Biochemist: The target is the addiction module toxin RelE from Collinsella sp. AM13-34: MSVARFKVEFYDKTAEKEYLSLDGSVRAMVDKGIARLALRADEIGKPLSGLLAGCRELKFRTDGIRVIYRIRDGYFTCWFVG

The starting antibody Fv, numbered sequentially along each chain, is: VH: EVQLVESGGGLVQPGGSLRLSCAASGFTISDYRIHWVRQAPGKGLEWVGWILQSDGESDYADSVKGRFTISADTSKNTAYLQMNSLRAEDTAVYYCARLASDSTYWGQGTLVTVSS VL: DIQMTQSPSSLSASVGDRVTITCRASQDLFDVLAWYQQKPGKAPKLLIYSGDDLASGVPSRFSGSGSGTDFTLTISSLQPEDFATYYCQQYFDLPYTFGQGTKVEIK

This is the structural model for those sequences.
Amino acid sequence: MSVARFKVEFYDKTAEKEYLSLDGSVRAMVDKGIARLALRADEIGKPLSGLLAGCRELKFRTDGIRVIYRIRDGYFTCWFVG
Amino acid sequence: EVQLVESGGGLVQPGGSLRLSCAASGFTISDYRIHWVRQAPGKGLEWVGWILQSDGESDYADSVKGRFTISADTSKNTAYLQMNSLRAEDTAVYYCARLASDSTYWGQGTLVTVSS
Amino acid sequence: DIQMTQSPSSLSASVGDRVTITCRASQDLFDVLAWYQQKPGKAPKLLIYSGDDLASGVPSRFSGSGSGTDFTLTISSLQPEDFATYYCQQYFDLPYTFGQGTKVEIK
């Protein structure tokens, strides 16, 4: 049984507001992705390049929603791009 | 250069035991999840389990729980798959691997044959 | 566990053909899906990760598409070295699971 390896935090208040404004079904999907990142953020997201070098992302079926995150000292910091 | 090399495969009777080794080079094995994946002759790939030694975490497929144990020895930079109570359906090529999204590394595999 | 269903199980094709292989997951994976190529006696080789990203050193004739539950691997113009078995693999949730494979054979 795996124990959470990373603690999650929002990048800023804007990221938190965007998360809270998601439609309930979309937010439930995002929550599932975040739960997996808490265990395996270093294995599952795709690395980004350029200005976002050092970040990773998850994409999902609902158009325009990506969870972008960075791993730092046992945390991952996330935000959303819609 | 990241490399993984499996060894220890062979012929064993049902009910027997065998330990496989996965020697790593080019990285510190305890910092990454090391997965074991097997492939029965002529069949597809089946995930067996993993260890992340730095966190003391491991997990196993239901088909091998209670019979297989994954461990690692950081001083030898090597992971191990201890297989007990072997059955004919455990016959397979066993791979060890690092399985991150953009970077995967597989060994060349070691064959385990469980036969009377 | 997340079940992965690949289709077709095998296909016959000629050099130059466009080949499409599909993979359906029993649960939403986001984009957390990989495609592997495997030749006899060799370890699997990563082709595509994150649903549509090409792994380093993989020819551009390979492409991935899809997200969620339905994913596709396309080889735009089949080459002689592409005759192999292809597997999709989800790494969204444990246990990691693979499709049953698609064998691509010479017509």
């Amino acid at each position: 049984m795996s124990v959470a390896r990373f603690k999650v935090e929002f990048y800023d208040k804007t990221a938190e507001k965007e998360y809270l404004s998601l439609d309930g079904s979309v937010r439930a999907m995002v929550d599932k992705g975040i739960a997996r990142l808490a265990l395996r953020a270093d294995e599952i997201g795709k690395p980004l390049s350029g200005l976002l070098a050092g970040c990773r992302e998850l994409k999902f079926r609902t158009d325009g929603i990506r969870v972008i995150y960075r791993i730092r000292d046992g945390y991952f910091t996330c935000w959303f791009v819609g | 250069e990241v490399q993984l090399v499996e060894s220890g495969g062979g012929l064993v009777q049902p009910g027997g035991s065998l330990r496989l080794s996965c020697a790593a080079s080019g990285f510190t094995i305890s910092d990454y999840r090391i997965h074991w994946v097997r492939q029965a002759p002529g069949k597809g790939l089946e995930w067996v389990g993993w260890i992340l030694q730095s966190d003391g975490e491991s997990d196993y497929a239901d088909s091998v729980k209670g019979r297989f144990t994954i461990s690692a020895d950081t001083s030898k930079n090597t992971a191990y798959l201890q297989m007990n109570s072997l059955r004919a359906e455990d016959t397979a090529v066993y791979y060890c691997a690092r399985l991150a999204s953009d970077s995967t590394y597989w060994g060349q595999g070691t064959l385990v044959t469980v036969s009377s | 566990d997340i079940q992965m269903t690949q289709s077709p199980s095998s296909l016959s094709a000629s050099v130059g053909d466009r080949v499409t292989i599909t993979c359906r997951a029993s649960q939403d994976l986001f984009d957390v899906l990989a495609w592997y190529q495997q030749k006899p006696g060799k370890a699997p080789k990563l082709l595509i990760y994150s649903g549509d990203d090409l792994a380093s050193g993989v020819p551009s004739r390979f492409s991935g598409s899809g997200s969620g539950t339905d994913f596709t691997l396309t080889i735009s113009s089949l080459q002689p070295e592409d005759f192999a078995t292809y597997y999709c693999q989800q790494y969204f949730d444990l246990p990691y699971t693979f499709g049953q494979g698609t064998k691509v054979e010479i017509k």

Structural biologist: The structures and the effects on binding are all computed predictions, with no experimental test behind them.

Biochemist: What does the first step, VH R33N + VL F92D, do?

Structural biologist: It ranks about level with the start, which stays the running best. VH N33 gives up the arginine's salt bridges to target D42 and E43. VL D92 trades aromatic packing for salt bridges to target R36 and R61. Gains and losses may cancel, though the pose also shifts.

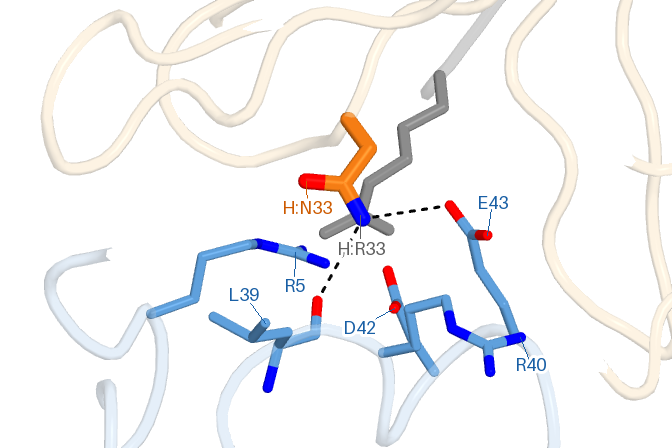
VH R33N near target R5, D42 and E43, with the old side chain gray, the new one orange and target residues blue. In every panel, a dashed line is a polar contact in that particular model; the text follows the consensus of the predictions, so the two can differ.

Biochemist: And VH D102S + VL S50R?

Structural biologist: That pair ranks far lower and is dropped. VH D102 lay against target P47, and VL S50 against target K46. Arginine might repel that lysine, but the variant cannot be placed reliably.

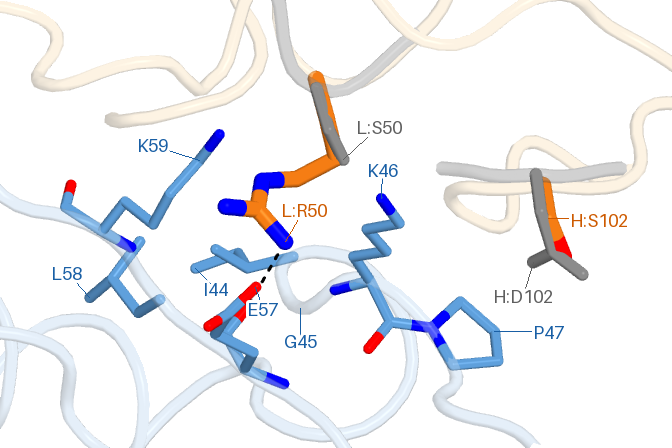
VL S50R and VH D102S near target K46, P47 and K59.

Biochemist: What about VH A100Q + VL Y96L?

Structural biologist: It is predicted to improve binding and becomes the running best. VH Q100 hydrogen-bonds to the backbone of target D42, which alanine scarcely reached. VL L96 loses the tyrosine's hydrogen bonds to target R40 and E43. Either mutation could be responsible.

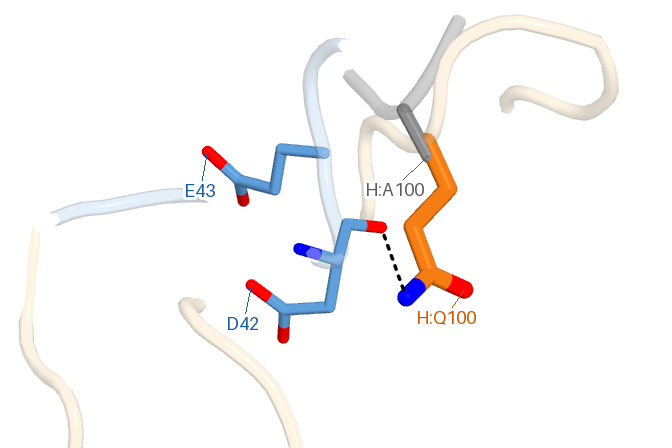
VH A100Q beside target D42 and E43.

Biochemist: How does VH D55K + VL F30L + VL Y91F fare?

Structural biologist: The ranking hardly moves, so none is kept. VH K55 replaces a salt bridge to target R5 with a like-charge encounter. VL L30 contacts target L58 and F60 instead of M29 and F60. VL F91 retains its backbone hydrogen bond to target R40.

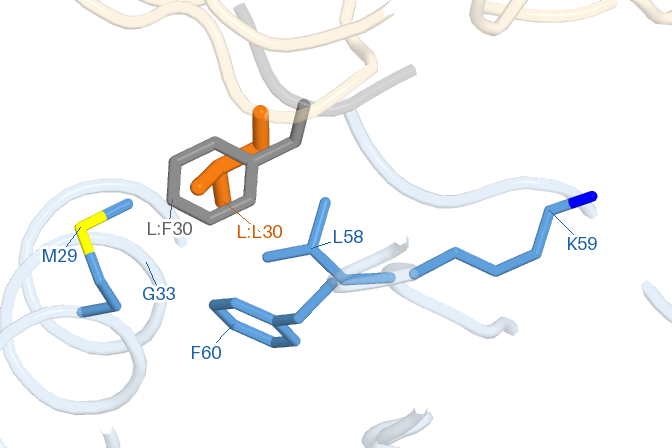
VL F30L among target M29, L58 and F60.

Biochemist: And just VH D55K + VL Y91F?

Structural biologist: This ranks lower and is set aside. VL F91 behaves as before, while VH K55 nearly loses touch with target R5, so the missing salt bridge is a plausible cost. VL F30L apparently compensated in the previous step, though the contacts don't show how.

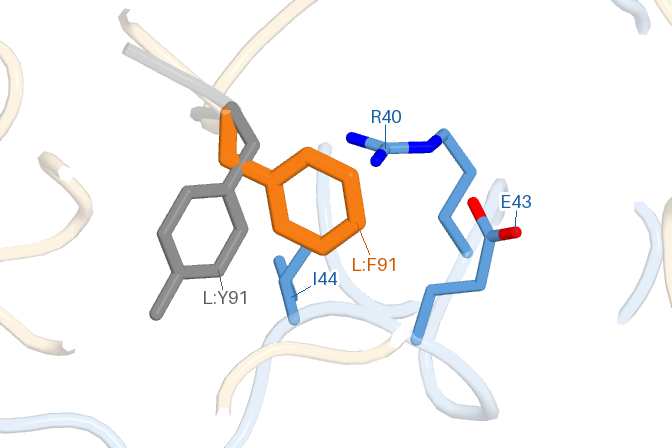
VL Y91F beside target R40, E43 and I44.

Biochemist: What comes of VH L52V + VH S101A + VH D102G?

Structural biologist: The trio ranks higher and is carried forward. VH V52 and G102 let go of target R5 and P47, respectively. VH A101 loses a hydrogen bond to target G45 but keeps its backbone pairing with E43. VH Q100 now rests against target D42. Smaller side chains may help CDR-H3 settle, but no mutation is isolated.

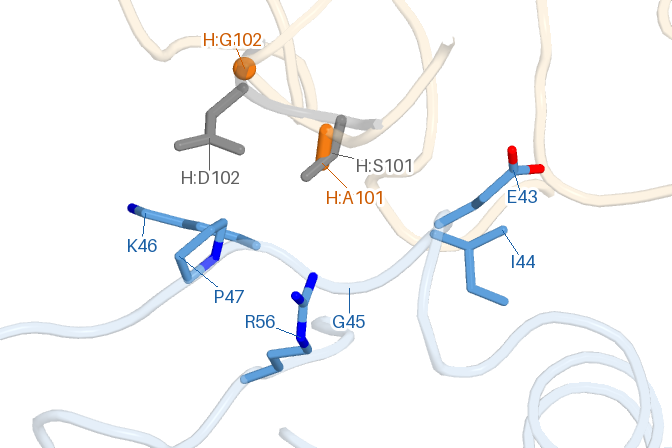
VH S101A and VH D102G along the target loop from E43 to P47.

Biochemist: Next, VH E57Y + VL D93S?

Structural biologist: Predicted binding is essentially unchanged, and the running best stands. VH Y57 loses a salt bridge to target R5 and only grazes S2 and V3. VL S93 holds target R36 by a hydrogen bond instead of a salt bridge. Neither charge pair seems indispensable here.

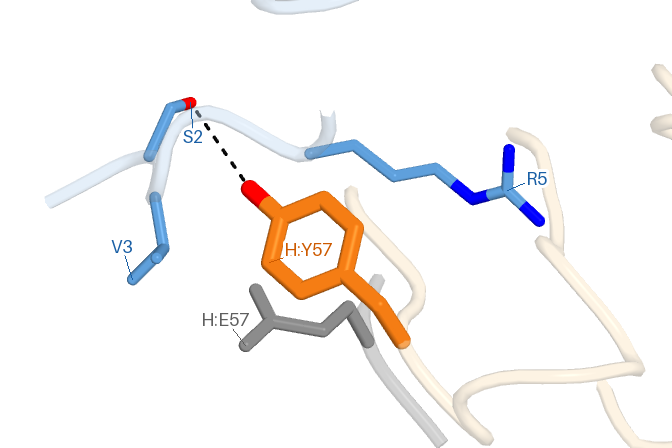
VH E57Y near target S2, V3 and R5.

Biochemist: What does VL F30S do alone?

Structural biologist: It ranks about the same and is not adopted. The phenylalanine covered target M29, G33 and the strand from L58 to F60, whereas serine reaches only F60. The contacts don't explain why that loss is tolerated.

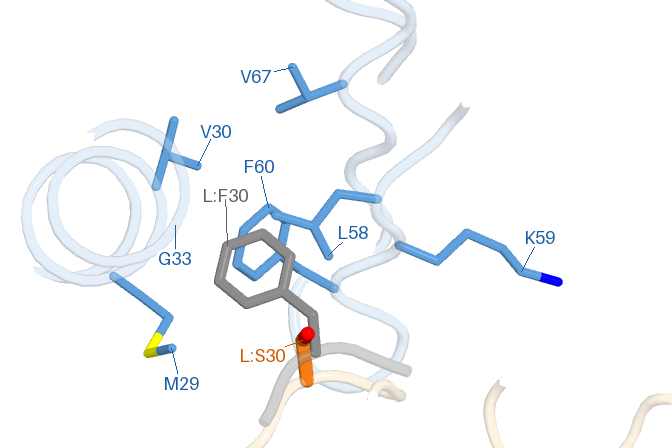
VL F30S facing target M29, G33, L58 and F60.

Biochemist: And VL D93T + VL L96Y?

Structural biologist: Together they are predicted to impair binding greatly, so both are discarded. VL Y96 regains hydrogen bonds to target R40 and E43, but VL T93 loses the salt bridge to target R36, and VL D31 loses its backbone pairing with target K59. Perhaps tyrosine no longer suits the altered interface, although the threonine could also be responsible.

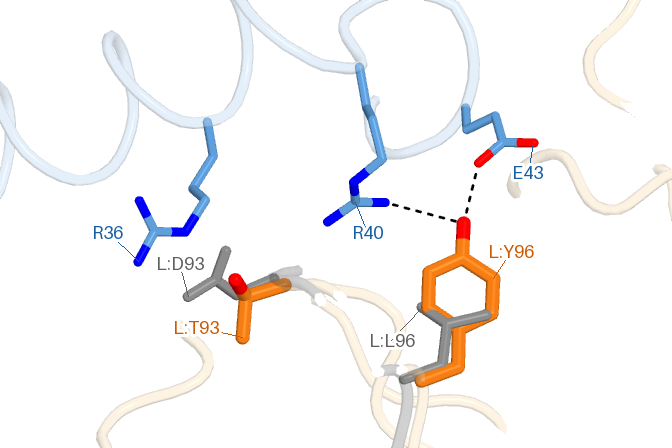
VL D93T and VL L96Y near target R36, R40 and E43.

Biochemist: How about VH H35K + VH A101T + VL F92I?

Structural biologist: It is roughly a tie, leaving the running best in place. VH K35 forms a salt bridge with target E43, and VH T101 adds hydrogen bonds to the target backbone from E43 to G45. VL I92 loses packing against target helix residues K32 and G33, possibly offsetting those gains.

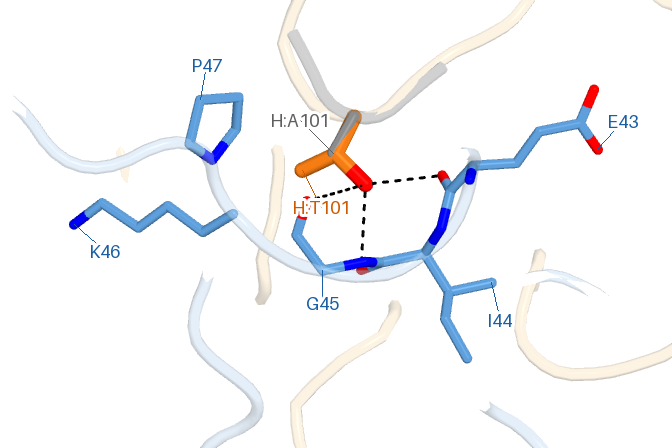
VH A101T beside target E43, I44, G45, K46 and P47.

Biochemist: What happens with VH R33G?

Structural biologist: This mutation is predicted to improve binding and joins the running best. The arginine's salt bridge to target D42 and hydrogen bond to the L39 backbone disappear. However, VH W50 now lies against target R5 and L39 and hydrogen-bonds to E43. Removing the side chain probably lets that tryptophan approach.

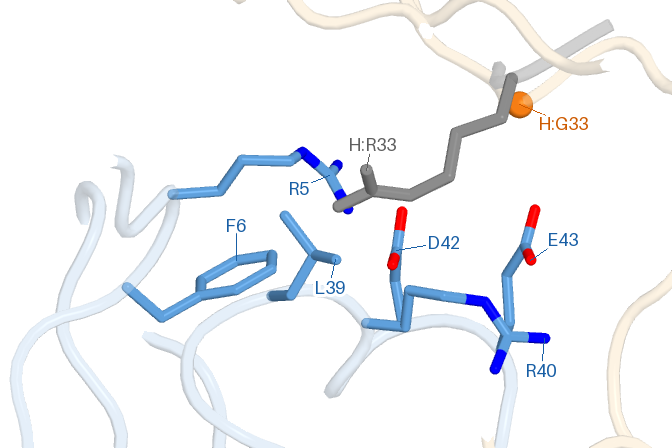
VH R33G near target R5, L39, D42 and E43.

Biochemist: And VH D55I + VL D53G + VL F92Y?

Structural biologist: The combination ranks lower and is not retained. Salt bridges vanish between VH D55 and target R5 and between VL D53 and target K46. VL Y92 keeps contact with target R36 but loses G33. Poorer charge matching may contribute, as may VH W50 losing its hydrogen bond to target E43.

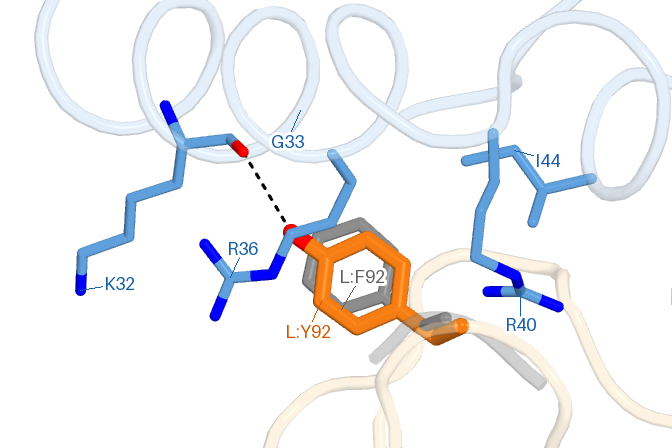
VL F92Y beside target G33, R36 and R40.

Biochemist: What about VH L99S + VL D93H?

Structural biologist: This step is predicted to impair binding, so it is dropped. VH S99, like the leucine, only brushes target E43, but VH H35 and Q100 lose packing there, suggesting an indirect effect. VL H93 also exchanges the salt bridge to target R36 for a hydrogen bond.

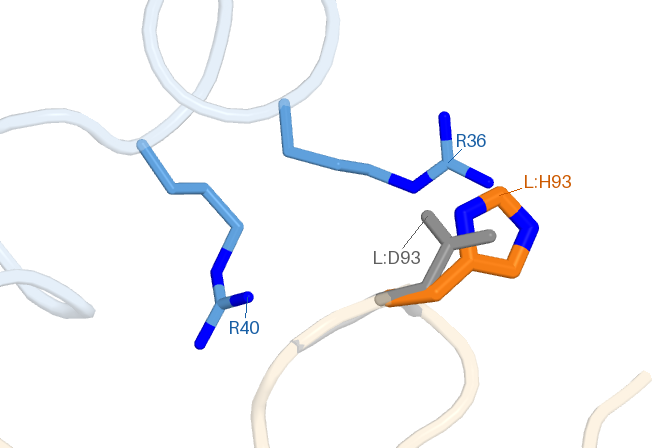
VL D93H near target R36 and R40.

Biochemist: Where does VL S50Y + VL D53K rank?

Structural biologist: Far lower, and neither is kept. Both original residues touched target K46, the aspartate forming a salt bridge. Added bulk and positive charge could disfavor that lysine, but there is no dependable pose to inspect.

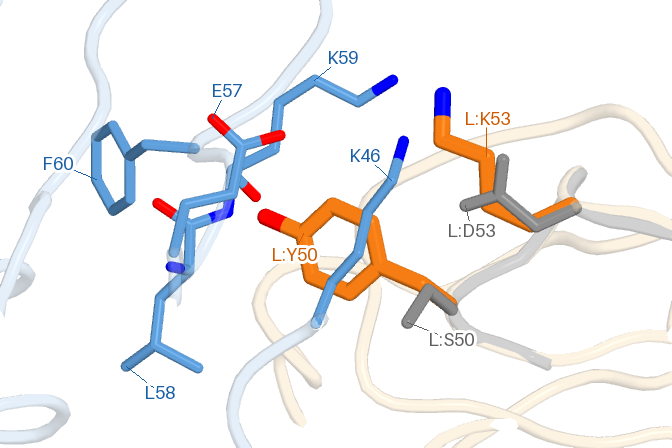
VL S50Y and VL D53K near target K46 and K59, with the variant laid onto the earlier design's pose.

Biochemist: And VH A101R + VL D93Y?

Structural biologist: They are predicted to impair binding severely and are left behind. VH R101 loses the backbone pairing with target E43 and sits near R56, where repulsion is likely. VL Y93 still touches target R36 but cannot form a salt bridge.

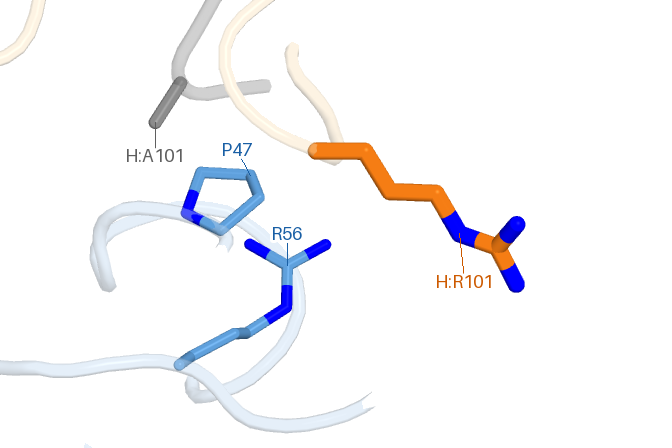
VH A101R near target P47 and R56, with the old binder laid onto the new pose.

Biochemist: What does VH E57Q change?

Structural biologist: Little in the ranking, so the glutamate stays. Glutamine keeps packing against target V3 and R5, loses L39 and hydrogen-bonds to the V3 backbone. The negative charge appears optional.

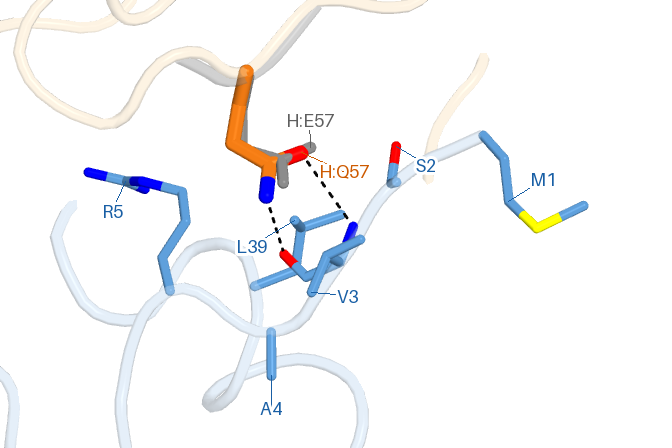
VH E57Q beside target V3, R5 and L39.

Biochemist: How does VH G33Y + VH V52L + VH S58T do?

Structural biologist: It ranks much lower and is rejected. VH Y33 hydrogen-bonds to target R5 and L39, but VH W50 loses its packing against target R5, L39 and R40. VH L52 still touches target R5, and VH T58 makes no lasting contact. The tyrosine may crowd out the tryptophan, consistent with glycine's earlier benefit.

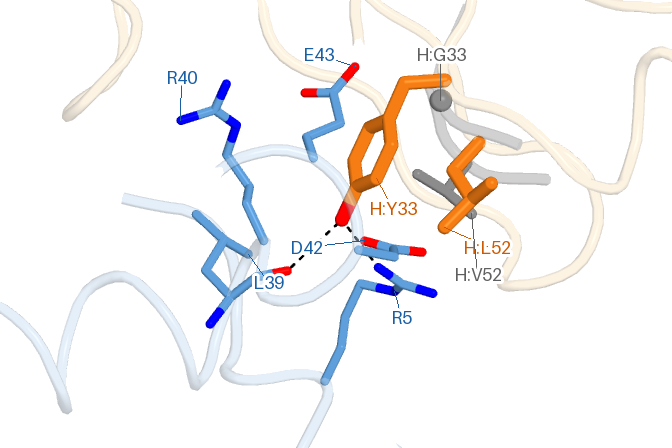
VH G33Y and VH V52L near target R5, L39, R40 and E43.

Biochemist: And VH E57L + VH A101Y + VL D28F?

Structural biologist: These rank lower, so the running best holds. VH Y101 spreads over the target loop and hydrogen-bonds to target R56, but forfeits the backbone pairing with E43. VL F28 loses a salt bridge to target R61, and VH L57 loses contact with target L39. The added packing seemingly fails to compensate.

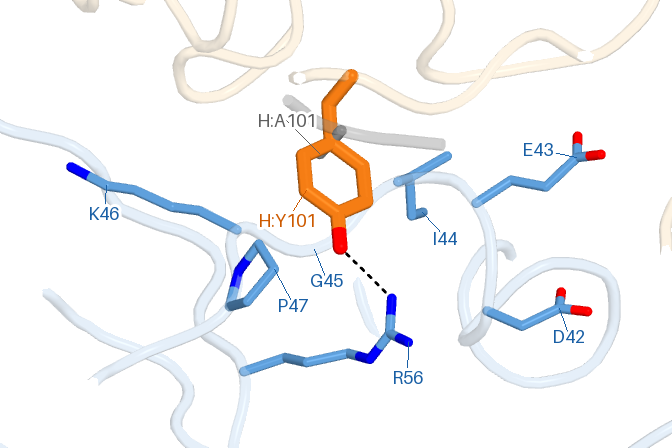
VH A101Y among target E43, K46, P47 and R56.

Biochemist: Which design is best overall?

Structural biologist: The one carrying VH R33G + L52V + A100Q + S101A + D102G and VL Y96L. It ranks far higher than the start, with a confidently modeled interface: VH: EVQLVESGGGLVQPGGSLRLSCAASGFTISDYGIHWVRQAPGKGLEWVGWIVQSDGESDYADSVKGRFTISADTSKNTAYLQMNSLRAEDTAVYYCARLQAGSTYWGQGTLVTVSS VL: DIQMTQSPSSLSASVGDRVTITCRASQDLFDVLAWYQQKPGKAPKLLIYSGDDLASGVPSRFSGSGSGTDFTLTISSLQPEDFATYYCQQYFDLPLTFGQGTKVEIK

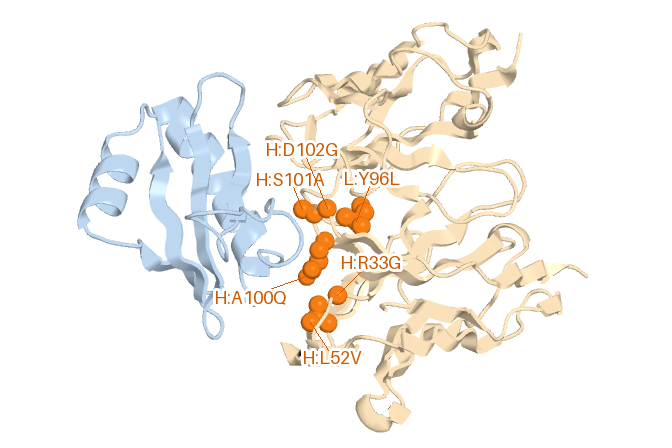
The final complex, with the target pale blue, the binder pale orange and side chains that differ from the start as orange spheres.

Biochemist: What does this target want from a binder?

Structural biologist: The predictions favor a close fit around target R40, D42 and E43. VH H35, W50 and Q100 supply side-chain hydrogen bonds, while VH A101 and VL Y91 and F92 use their backbones. Glycine at VH 33 is the only individually isolated gain, apparently by making room for VH W50. Small residues suit VH 101, where arginine and tyrosine lose the backbone pairing.

Around that center, the predictions favor aspartates facing basic residues: VH D55 with target R5, VL D53 with target K46, and VL D93 with target R36. That evidence comes from combined mutations, and some replacements at VH 55 and VL 93 are tolerated. VL 30 and VH 57 look permissive. The modeled outcomes argue against bulk at VH 33 or 101, and against large or positive side chains at VL 50 and 53, beside target K46.